Substitutions in an antibody Fv against a bacterial PadR-family regulator

The target was a bacterial protein containing the N-terminal domain of a PadR transcription regulator. Its binding site lay mainly on helices, with contributions from loops, and mixed charged side chains with nonpolar and aromatic ones.

Target sequence: MPKEYLGEFEELVLTLVAALQEDAYGAAITDEIENRLKREVNLSAVHVTLYRLQDKGFIKSALGGATGERGGRRKRIYTVTSAGMAMLRAMKEARLDLWKMIPQLKTSGA

Starting Fv: VH: QVQLQESGPGLVKPSETLSLTCTVSGFSVDRALWHWVRQAPGKGLEWLGVIPPGGEGLYNTPFTSRLTISVDTSKNQFSLKLSSVTAADTAVYYCARESDRAFDHWGQGTLVTVSS VL: EIVLTQSPDFQSVTPKEKVTITCRASQSVLSYLHWYQQKPDQSPKLLIKHASQLVSGIPSRFSGSGSGTDFTLTINSLEAEDAATYYCQQTNSFPITFGQGTKLEIK

The two are predicted to dock like this:
Amino acid sequence: MPKEYLGEFEELVLTLVAALQEDAYGAAITDEIENRLKREVNLSAVHVTLYRLQDKGFIKSALGGATGERGGRRKRIYTVTSAGMAMLRAMKEARLDLWKMIPQLKTSGA
Amino acid sequence: QVQLQESGPGLVKPSETLSLTCTVSGFSVDRALWHWVRQAPGKGLEWLGVIPPGGEGLYNTPFTSRLTISVDTSKNQFSLKLSSVTAADTAVYYCARESDRAFDHWGQGTLVTVSS
Amino acid sequence: EIVLTQSPDFQSVTPKEKVTITCRASQSVLSYLHWYQQKPDQSPKLLIKHASQLVSGIPSRFSGSGSGTDFTLTINSLEAEDAATYYCQQTNSFPITFGQGTKLEIK
């Protein structure tokens, strides 16, 4: 059992790293937050959060191939580690357990 | 052992740009979050901003228009530039490393006085 | 912005006494609350991270507790060398903020 679950923004960023797969870089994550959740987000705040997740061992990164789009600069691509997936799964399960306590959301009358 | 050392002019004229460098030894500047914090004489600690590896700085709200934090990986340094300074910017400036969300290493601090 | 309010602002304490300093956050910071000691003309020194984790090399008379909004730094048997200003810091949310400080003096 994890010592401490992630904060809301950390969980959001970790989820998007997992969801975006090979396209998980800072700007893409920022765009997804803004487009899907309609939340204004500073790209630098996303990068700080990515670093913190990496420092905890939940993600890792590598420089991708250079592209002409950024003047030949490489993008740092993030992937979720097995520890990161375990954290996401644990947080999802904990949330689902709390949802089971909401009588209006029970589908079978459990 | 990780060591941080601030350097730069101790006196800056009003309206000019305050420029400081933090030299990091014993650790790669590419492998941590790096912060600047200041402390006006007799006052508390004020966080200025952070720079992540390979990214741009994130700045405290009052400083977003005047503050730039940058990294020079070839020199293993990170720097602060604060433009349009006034007497209110007189303070001791600290650089710090973030590890596990806390600031575990600090420079010794450098006093910058803004005066005509 | 999360405001951290420390109490007391100042305390004069007899050696060997137990000292308690509190830090109250204006909204939850989970356990991302850290304590620093700053002696005159020195940089801050990390004492406690994550509310209660004592940093290696810090004397065991220092301890921290709390979560959410209410946090406490305790010095169980004050030594003369503990005269300093103490700051709490939250790193849950940007901007990162510090408490206003608590100055301890030895009688």
């Amino acid at each position: 059992m994890p010592k401490e679950y992630l904060g809301e923004f950390e969980e959001l960023v970790l989820t998007l790293v997992a969801a975006l797969q090979e396209d998980a870089y800072g700007a893409a994550i920022t765009d997804e937050i803004e487009n899907r959740l309609k939340r204004e987000v500073n790209l630098s705040a996303v990068h700080v959060t990515l670093y913190r997740l990496q420092d905890k061992g939940f993600i890792k990164s590598a420089l991708g191939g250079a592209t002409g789009e950024r003047g030949g600069r490489r993008k740092r691509i993030y992937t979720v580690t097995s520890a990161g997936m375990a954290m996401l799964r644990a947080m999802k399960e904990a949330r689902l357990d709390l949802w089971k306590m909401i009588p209006q959301l029970k589908t079978s009358g459990a | 052992q990780v060591q941080l050392q601030e350097s730069g002019p101790g006196l800056v004229k009003p309206s000019e740009t305050l420029s400081l460098t933090c030299t990091v030894s014993g650790f790669s500047v590419d492998r941590a979050l790096w912060h600047w914090v200041r402390q006006a004489p007799g006052k508390g600690l004020e966080w200025l901003g952070v720079i992540p590896p390979g990214g741009e700085g994130l700045y405290n709200t009052p400083f977003t228009s005047r503050l730039t934090i940058s990294v020079d990986t070839s020199k293993n340094q990170f720097s602060l530039k604060l433009s349009s300074v006034t007497a209110a910017d007189t303070a001791v400036y600290y650089c710090a490393r973030e590890s596990d969300r806390a600031f575990d290493h600090w420079g010794q601090g450098t006093l910058v006085t803004v005066s005509s | 912005e999360i405001v951290l309010t420390q109490s007391p602002d100042f305390q004069s304490v007899t050696p060997k006494e137990k000292v308690t300093i509190t830090c109250r956050a204006s909204q939850s910071v989970l356990s991302y609350l850290h304590w620093y000691q700053q002696k005159p003309d020195q940089s801050p020194k990390l004492l406690i991270k994550h509310a209660s984790q004592l940093v290696s090399g810090i004397p065991s008379r220092f301890s921290g507790s709390g979560s959410g909004t209410d946090f406490t730094l305790t010095i169980n048997s004050l030594e003369a060398e503990d005269a300093a200003t103490y700051y709490c810091q939250q790193t849950n949310s940007f901007p990162i903020t510090f408490g206003q400080g608590t100055k301890l003096e030895i009688k």

Residues are numbered sequentially along each chain, not by an antibody scheme. All structures and verdicts here came from computed interfaces, not from measurements of affinity.

In the starting design, CDR-H1 and CDR-H2 covered the target from Asn42 to Arg52, CDR-H3 formed salt bridges with target Glu10 and Arg52, and the light chain reached target Glu4, Val48, Arg52 and Lys56. Each mutant was built on and compared with the reference, meaning the best design up to that point.

Light-chain p.Thr91Trp, in CDR-L3, scored far below the starting design and was dropped. The threonine had only grazed target Arg52, and with tryptophan the complex could not be modelled reliably. There may have been too little room for an indole ring at this position.

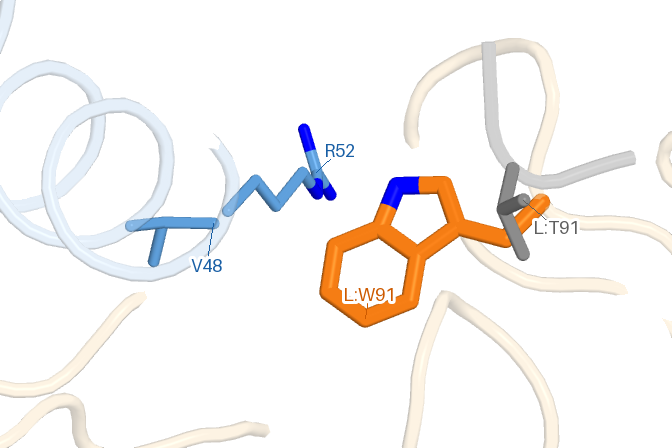
Light-chain p.Thr91Trp, with the old side chain in gray, the new one in orange, and target Val48 and Arg52 in blue. These views use one predicted model apiece and draw its polar contacts as dashes; the text counts only contacts that most of the models share.

Light-chain p.Tyr32Lys, in CDR-L1, improved predicted binding and became the reference. The tyrosine had hydrogen-bonded to target Lys56, whereas the lysine made only marginal contact with target Gly7 and Glu10. Elsewhere, heavy-chain Ala32 gained a backbone hydrogen bond to target Tyr51, and light-chain Ser31 lost its hydrogen bond to target Glu4. A positive charge near the acidic Glu10 plausibly helped, although the contacts alone did not clearly explain the gain.

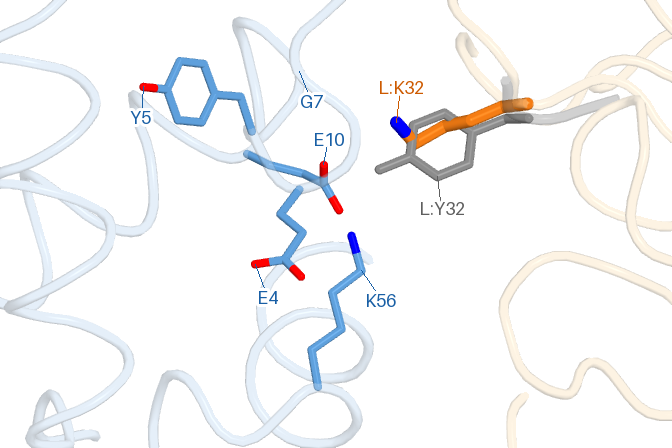
Light-chain p.Tyr32Lys, shown with target Glu4, Tyr5, Gly7, Glu10 and Lys56.

With heavy-chain p.Pro53Leu, in CDR-H2, the modelled interface deteriorated sharply, and proline was kept. Its ring had rested against target Tyr51, and the mutant had no dependable placement on the target. Leucine is also nonpolar, so what was lost was probably proline's compact shape or its restraint on the loop backbone.

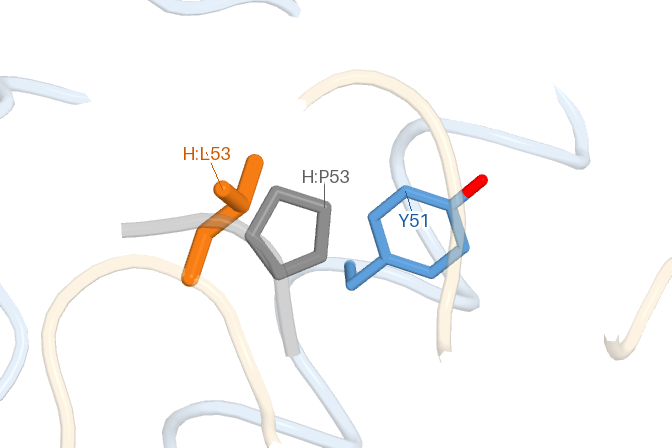
Heavy-chain p.Pro53Leu, shown with target Tyr51.

Heavy-chain p.Pro52Leu, one position earlier in the same loop, made the Fv much less likely to bind, by the model, and was discarded. In the reference this proline lay against target Val48, while the mutant's binding arrangement was uncertain. The adjacent prolines may together have shaped CDR-H2 to fit the target helix.

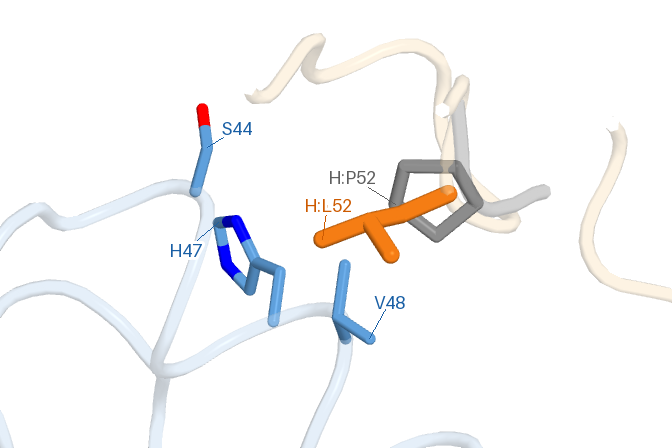
Heavy-chain p.Pro52Leu, laid onto the reference pose with target Ser44, His47 and Val48.

Light-chain p.Leu30Asp, in CDR-L1, weakened the modelled interaction and was not kept. The leucine had brushed target Gly7, and the aspartate found no consistent partner. A carboxylate may have been unwelcome on a loop facing target Glu4 and Glu10, or the leucine itself may have been useful.

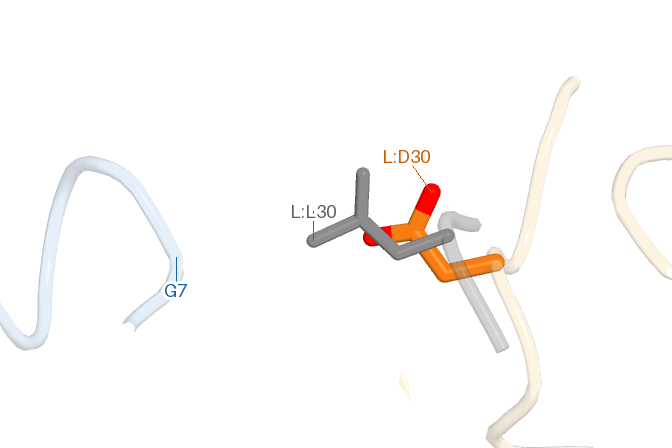
Light-chain p.Leu30Asp, shown with target Gly7.

At the same position, light-chain p.Leu30Gly scored below the reference, so leucine stayed. Glycine made no lasting contact with the target. Heavy-chain Ala32 also lost its backbone hydrogen bond to target Tyr51, and heavy-chain Leu33 its packing against target Arg52. Since a neutral replacement did poorly too, the simpler inference for both mutants was that leucine's bulk supported the loop.

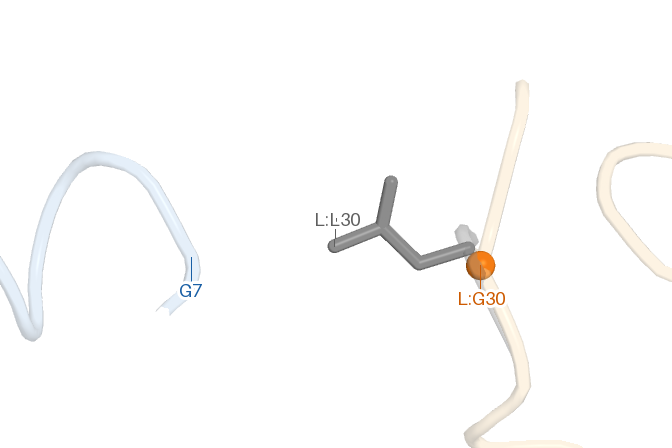
Light-chain p.Leu30Gly, shown with target Gly7.

Heavy-chain p.Gly55Phe, in CDR-H2, strengthened the modelled interaction and was carried forward alongside light-chain Lys32. The glycine had no stable contact with the target, but the phenylalanine packed against target His47. The ring probably covered surface that had gone unused, and did so without displacing existing contacts.

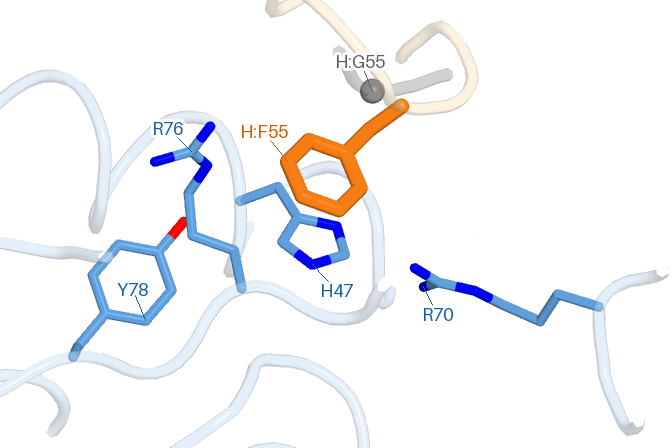
Heavy-chain p.Gly55Phe, shown with target His47, Arg70, Arg76 and Tyr78.

Heavy-chain p.Ala32Leu, in CDR-H1, reduced predicted binding and was set aside. The position traded its backbone hydrogen bond to target Tyr51 for packing against target Asp55. Contacts around that tyrosine shifted: heavy-chain Pro52 and Phe55 now leaned on it and heavy-chain Pro53 gained a backbone hydrogen bond to it, while heavy-chain Arg31 lost its own. Heavy-chain Leu58 also came away from target Asn42. The larger side chain apparently reseated the loops, and the new contacts did not repay the loss of the old.

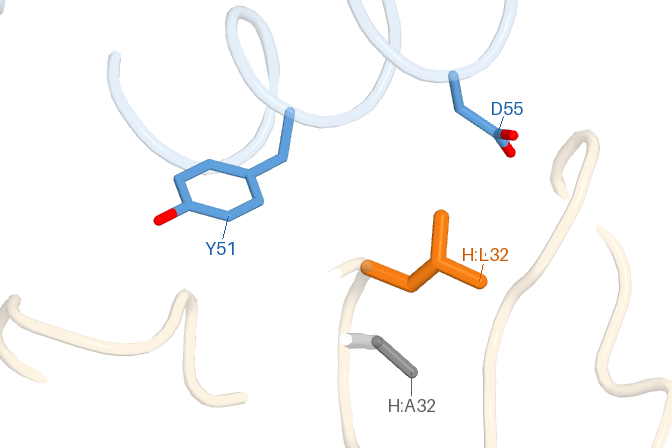
Heavy-chain p.Ala32Leu, shown with target Tyr51 and Asp55.

With heavy-chain p.Arg31Tyr, also in CDR-H1, the modelled interface deteriorated, and the reference stood. The arginine had made a backbone hydrogen bond to target Tyr51, of which only a glancing contact remained. Such a bond need not depend on the binder's side chain, so the bulky ring may have acted by shifting the local backbone.

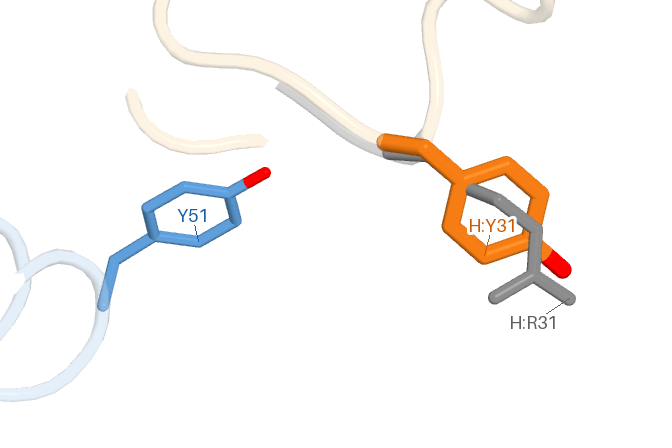
Heavy-chain p.Arg31Tyr, shown with target Tyr51.

Heavy-chain p.Arg101Tyr, in CDR-H3, scored above the reference and was added to the substitutions already kept. The arginine had formed a salt bridge with target Glu10 and packed against target Arg52, but its charge sat close to the positive Arg52 and Lys56 of the target. Tyrosine hydrogen-bonded to target Glu10 and Lys56 and packed against both, as well as Arg52. New backbone hydrogen bonds also linked light-chain Ser31 to target Glu4 and light-chain Thr91 to target Arg52. A neutral, polar ring probably suited this patch of mixed charge because it could engage acid and base alike without repulsion.

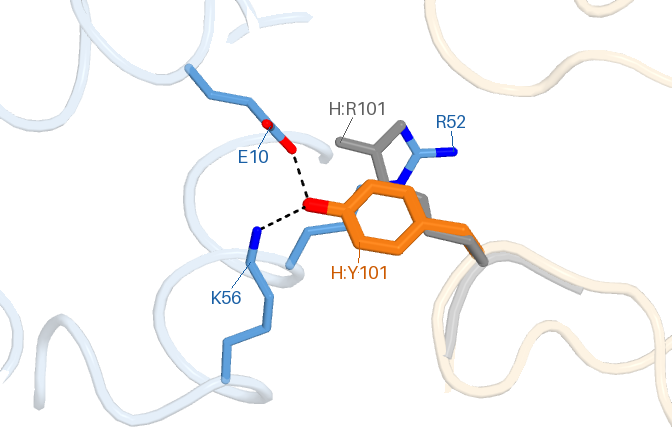
Heavy-chain p.Arg101Tyr, shown with target Glu10, Arg52 and Lys56.

Heavy-chain p.Phe55Leu, in CDR-H2, left the Fv less likely to bind than the new reference, by the model, so phenylalanine was retained. Leucine still packed against target His47, but heavy-chain Pro52 no longer did, and light-chain Ser31 lost a hydrogen bond to target Glu4. A flat aromatic face seemed to fit the histidine better than a branched aliphatic group.

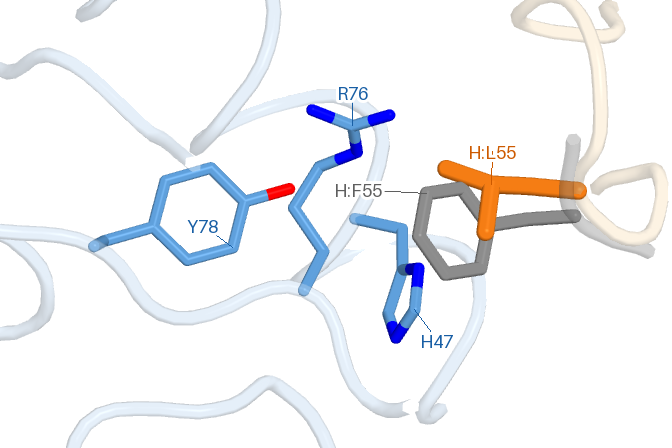
Heavy-chain p.Phe55Leu, shown with target His47, Arg76 and Tyr78.

Heavy-chain p.Arg31Gln, in CDR-H1, left predicted binding essentially unchanged and was not adopted. Glutamine preserved the backbone hydrogen bond to target Tyr51, which suggested that the arginine's positive charge contributed little.

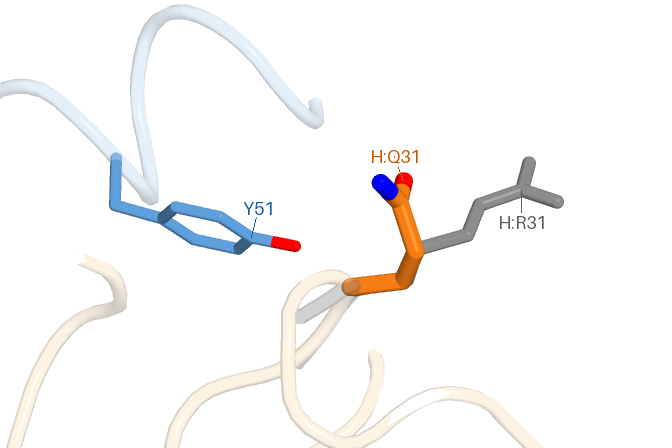
Heavy-chain p.Arg31Gln, shown with target Tyr51.

After heavy-chain p.Leu58Ser, in CDR-H2, the modelled interaction became much weaker, and the mutant was dropped. Leucine had spanned target Asn42, Ser44 and Ala45, whereas serine reached only Ser44. Light-chain Phe94 also lost its packing against target Arg52. The target's side chains are short here, so the binder probably had to supply the nonpolar bulk that filled the gap.

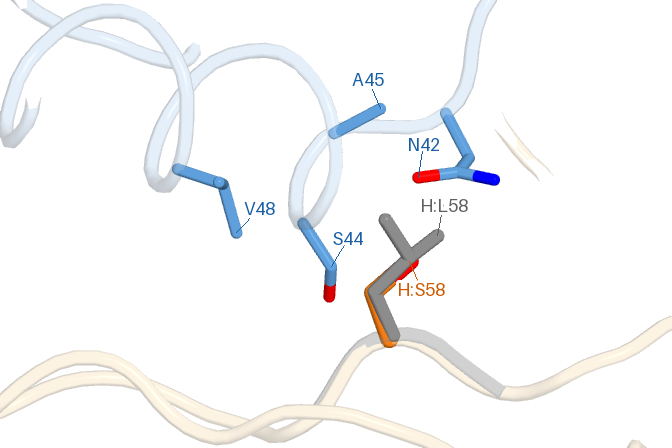
Heavy-chain p.Leu58Ser, shown with target Asn42, Ser44, Ala45 and Val48.

Light-chain p.Phe94Leu, in CDR-L3, greatly reduced predicted binding and was not carried forward. The phenylalanine had lain against target Val48 and Arg52, and leucine held neither. Backbone hydrogen bonds from heavy-chain Ala32 to target Tyr51 and from heavy-chain Gly57 to target Ser44 disappeared, as did a hydrogen bond from light-chain Ser31 to target Glu4. Losses this widespread suggested that the ring helped seat the whole Fv.

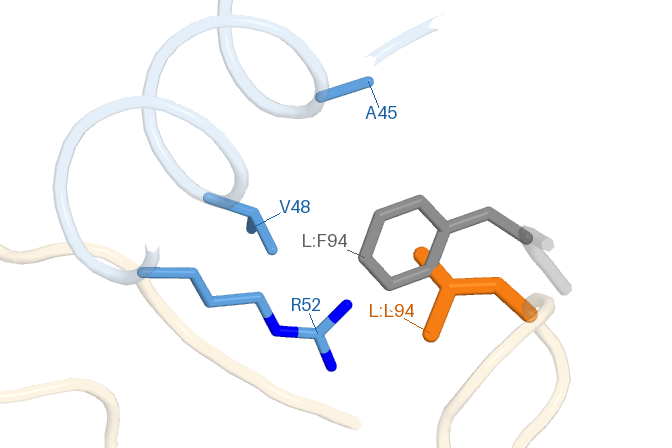
Light-chain p.Phe94Leu, shown with target Ala45, Val48 and Arg52.

Heavy-chain p.Tyr101Leu, in CDR-H3, scored far below the reference, and tyrosine stayed. The tyrosine had engaged target Glu10, Arg52 and Lys56, but the leucine mutant could not be placed with any certainty. Leucine, like tyrosine, lacks arginine's charge, so avoiding repulsion was evidently not enough. The hydroxyl, the ring or both probably mattered.

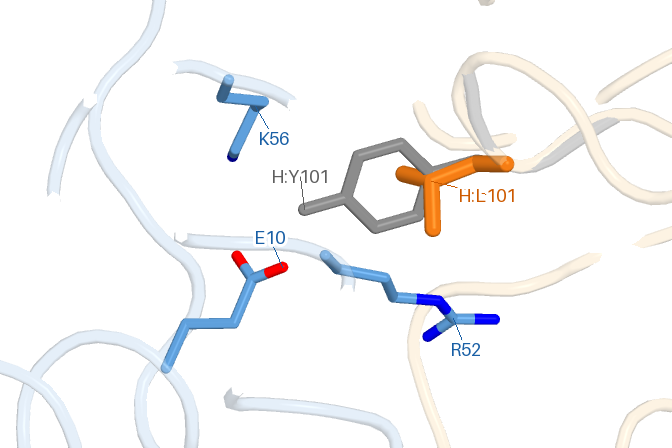
Heavy-chain p.Tyr101Leu, laid onto the reference pose with target Glu10, Arg52 and Lys56.

Heavy-chain p.Arg31Ser, in CDR-H1, scored about level with the reference, which remained in place. The backbone hydrogen bond to target Tyr51 survived even with this short side chain. Arginine, glutamine and serine all kept that bond and fared alike, while tyrosine lost it and fared worse, pointing to backbone placement as the important feature.

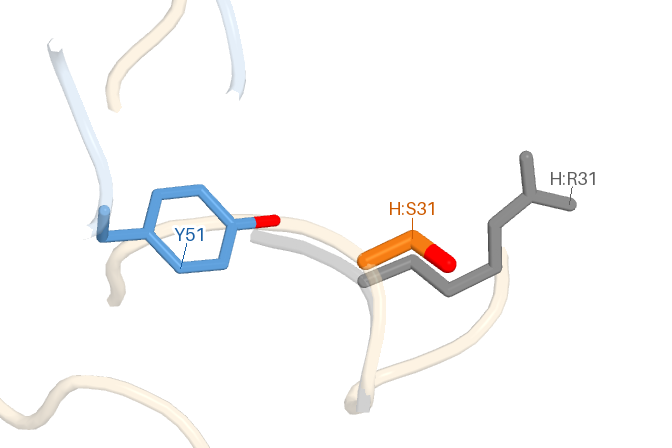
Heavy-chain p.Arg31Ser, shown with target Tyr51.

Heavy-chain p.Gly57Thr, in CDR-H2, made the modelled interaction weaker and was not kept. The backbone hydrogen bond to target Ser44 persisted, but heavy-chain Pro52 lost its packing against target His47. Glycine permits backbone angles that a beta-branched residue resists, so threonine may have distorted the loop.

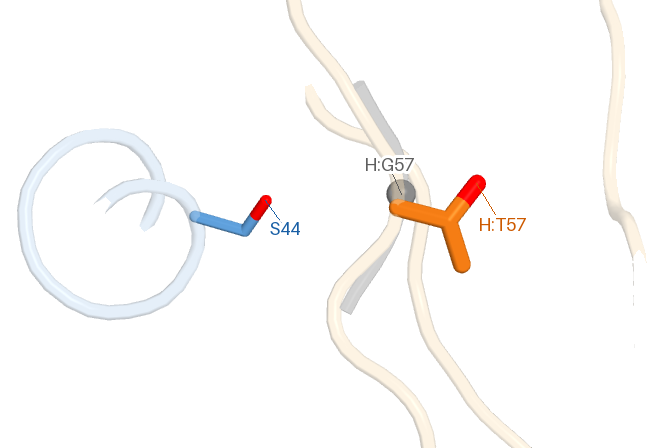
Heavy-chain p.Gly57Thr, shown with target Ser44.

With heavy-chain p.Leu33Tyr, in CDR-H1, the modelled interface deteriorated greatly, and leucine was retained. It had nestled among target Val48, Tyr51 and Arg52 at the centre of the site, and the mutant gave no trustworthy model of the complex. The longer, rigid tyrosine probably did not fit that space.

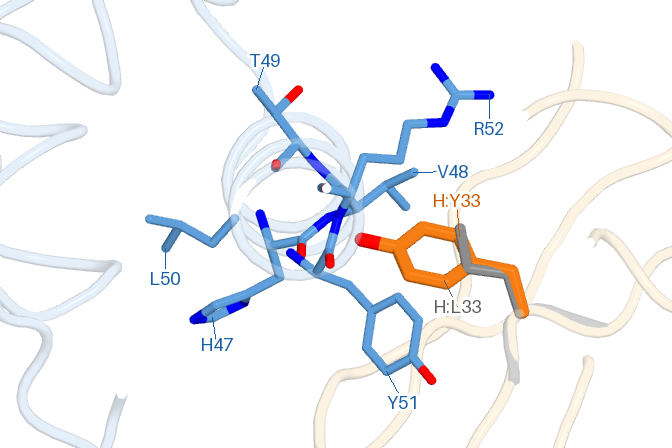
Heavy-chain p.Leu33Tyr, laid onto the reference pose with target residues His47 through Arg52.

The best design overall was light-chain p.Tyr32Lys + heavy-chain p.Gly55Phe + heavy-chain p.Arg101Tyr. It scored far above the starting Fv, and its interface was predicted with confidence. In this model light-chain Lys32 formed a salt bridge with target Glu10, the residue that heavy-chain Arg101 had paired with at the start.

Final Fv: VH: QVQLQESGPGLVKPSETLSLTCTVSGFSVDRALWHWVRQAPGKGLEWLGVIPPGFEGLYNTPFTSRLTISVDTSKNQFSLKLSSVTAADTAVYYCARESDYAFDHWGQGTLVTVSS VL: EIVLTQSPDFQSVTPKEKVTITCRASQSVLSKLHWYQQKPDQSPKLLIKHASQLVSGIPSRFSGSGSGTDFTLTINSLEAEDAATYYCQQTNSFPITFGQGTKLEIK

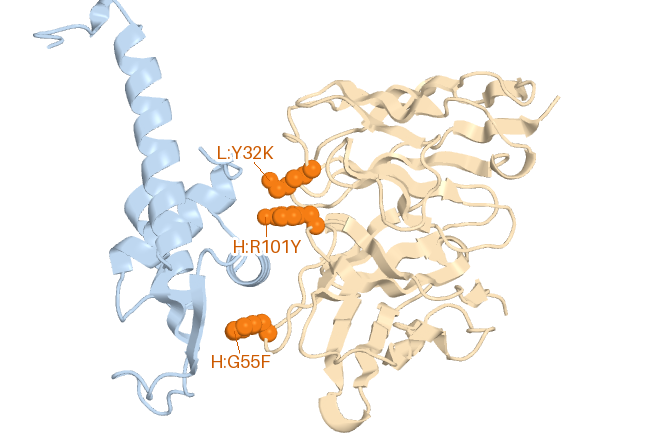
The whole final complex, with the target in pale blue, the binder in pale orange, and light-chain Lys32 and heavy-chain Phe55 and Tyr101 as orange spheres.

Taken together, the predictions favored a close nonpolar fit around target His47, Val48, Tyr51 and Arg52. That fit was carried by leucine at heavy-chain 33, prolines at heavy-chain 52 and 53, and aromatic rings at heavy-chain 55 and light-chain 94. Beside it, the target surface at Asn42, Ser44 and Ala45 was best served by leucine's bulk at heavy-chain 58 and by glycine at heavy-chain 57. For the mixed charges of target Glu10, Arg52 and Lys56, the models preferred a neutral, hydrogen-bonding aromatic at heavy-chain 101, with a positive charge offered to Glu10 from light-chain 32. Heavy-chain 31 accepted arginine, glutamine or serine, each of which preserved the backbone bond to target Tyr51.

The predictions disfavored larger side chains at heavy-chain 32, 33 and 57 and light-chain 91, tyrosine at heavy-chain 31, and small or polar replacements for the leucines at heavy-chain 58 and light-chain 30. They also disfavored leucine as a stand-in for the interface prolines and aromatic rings, which suggested that on this target the shape of a side chain mattered as well as its hydrophobicity.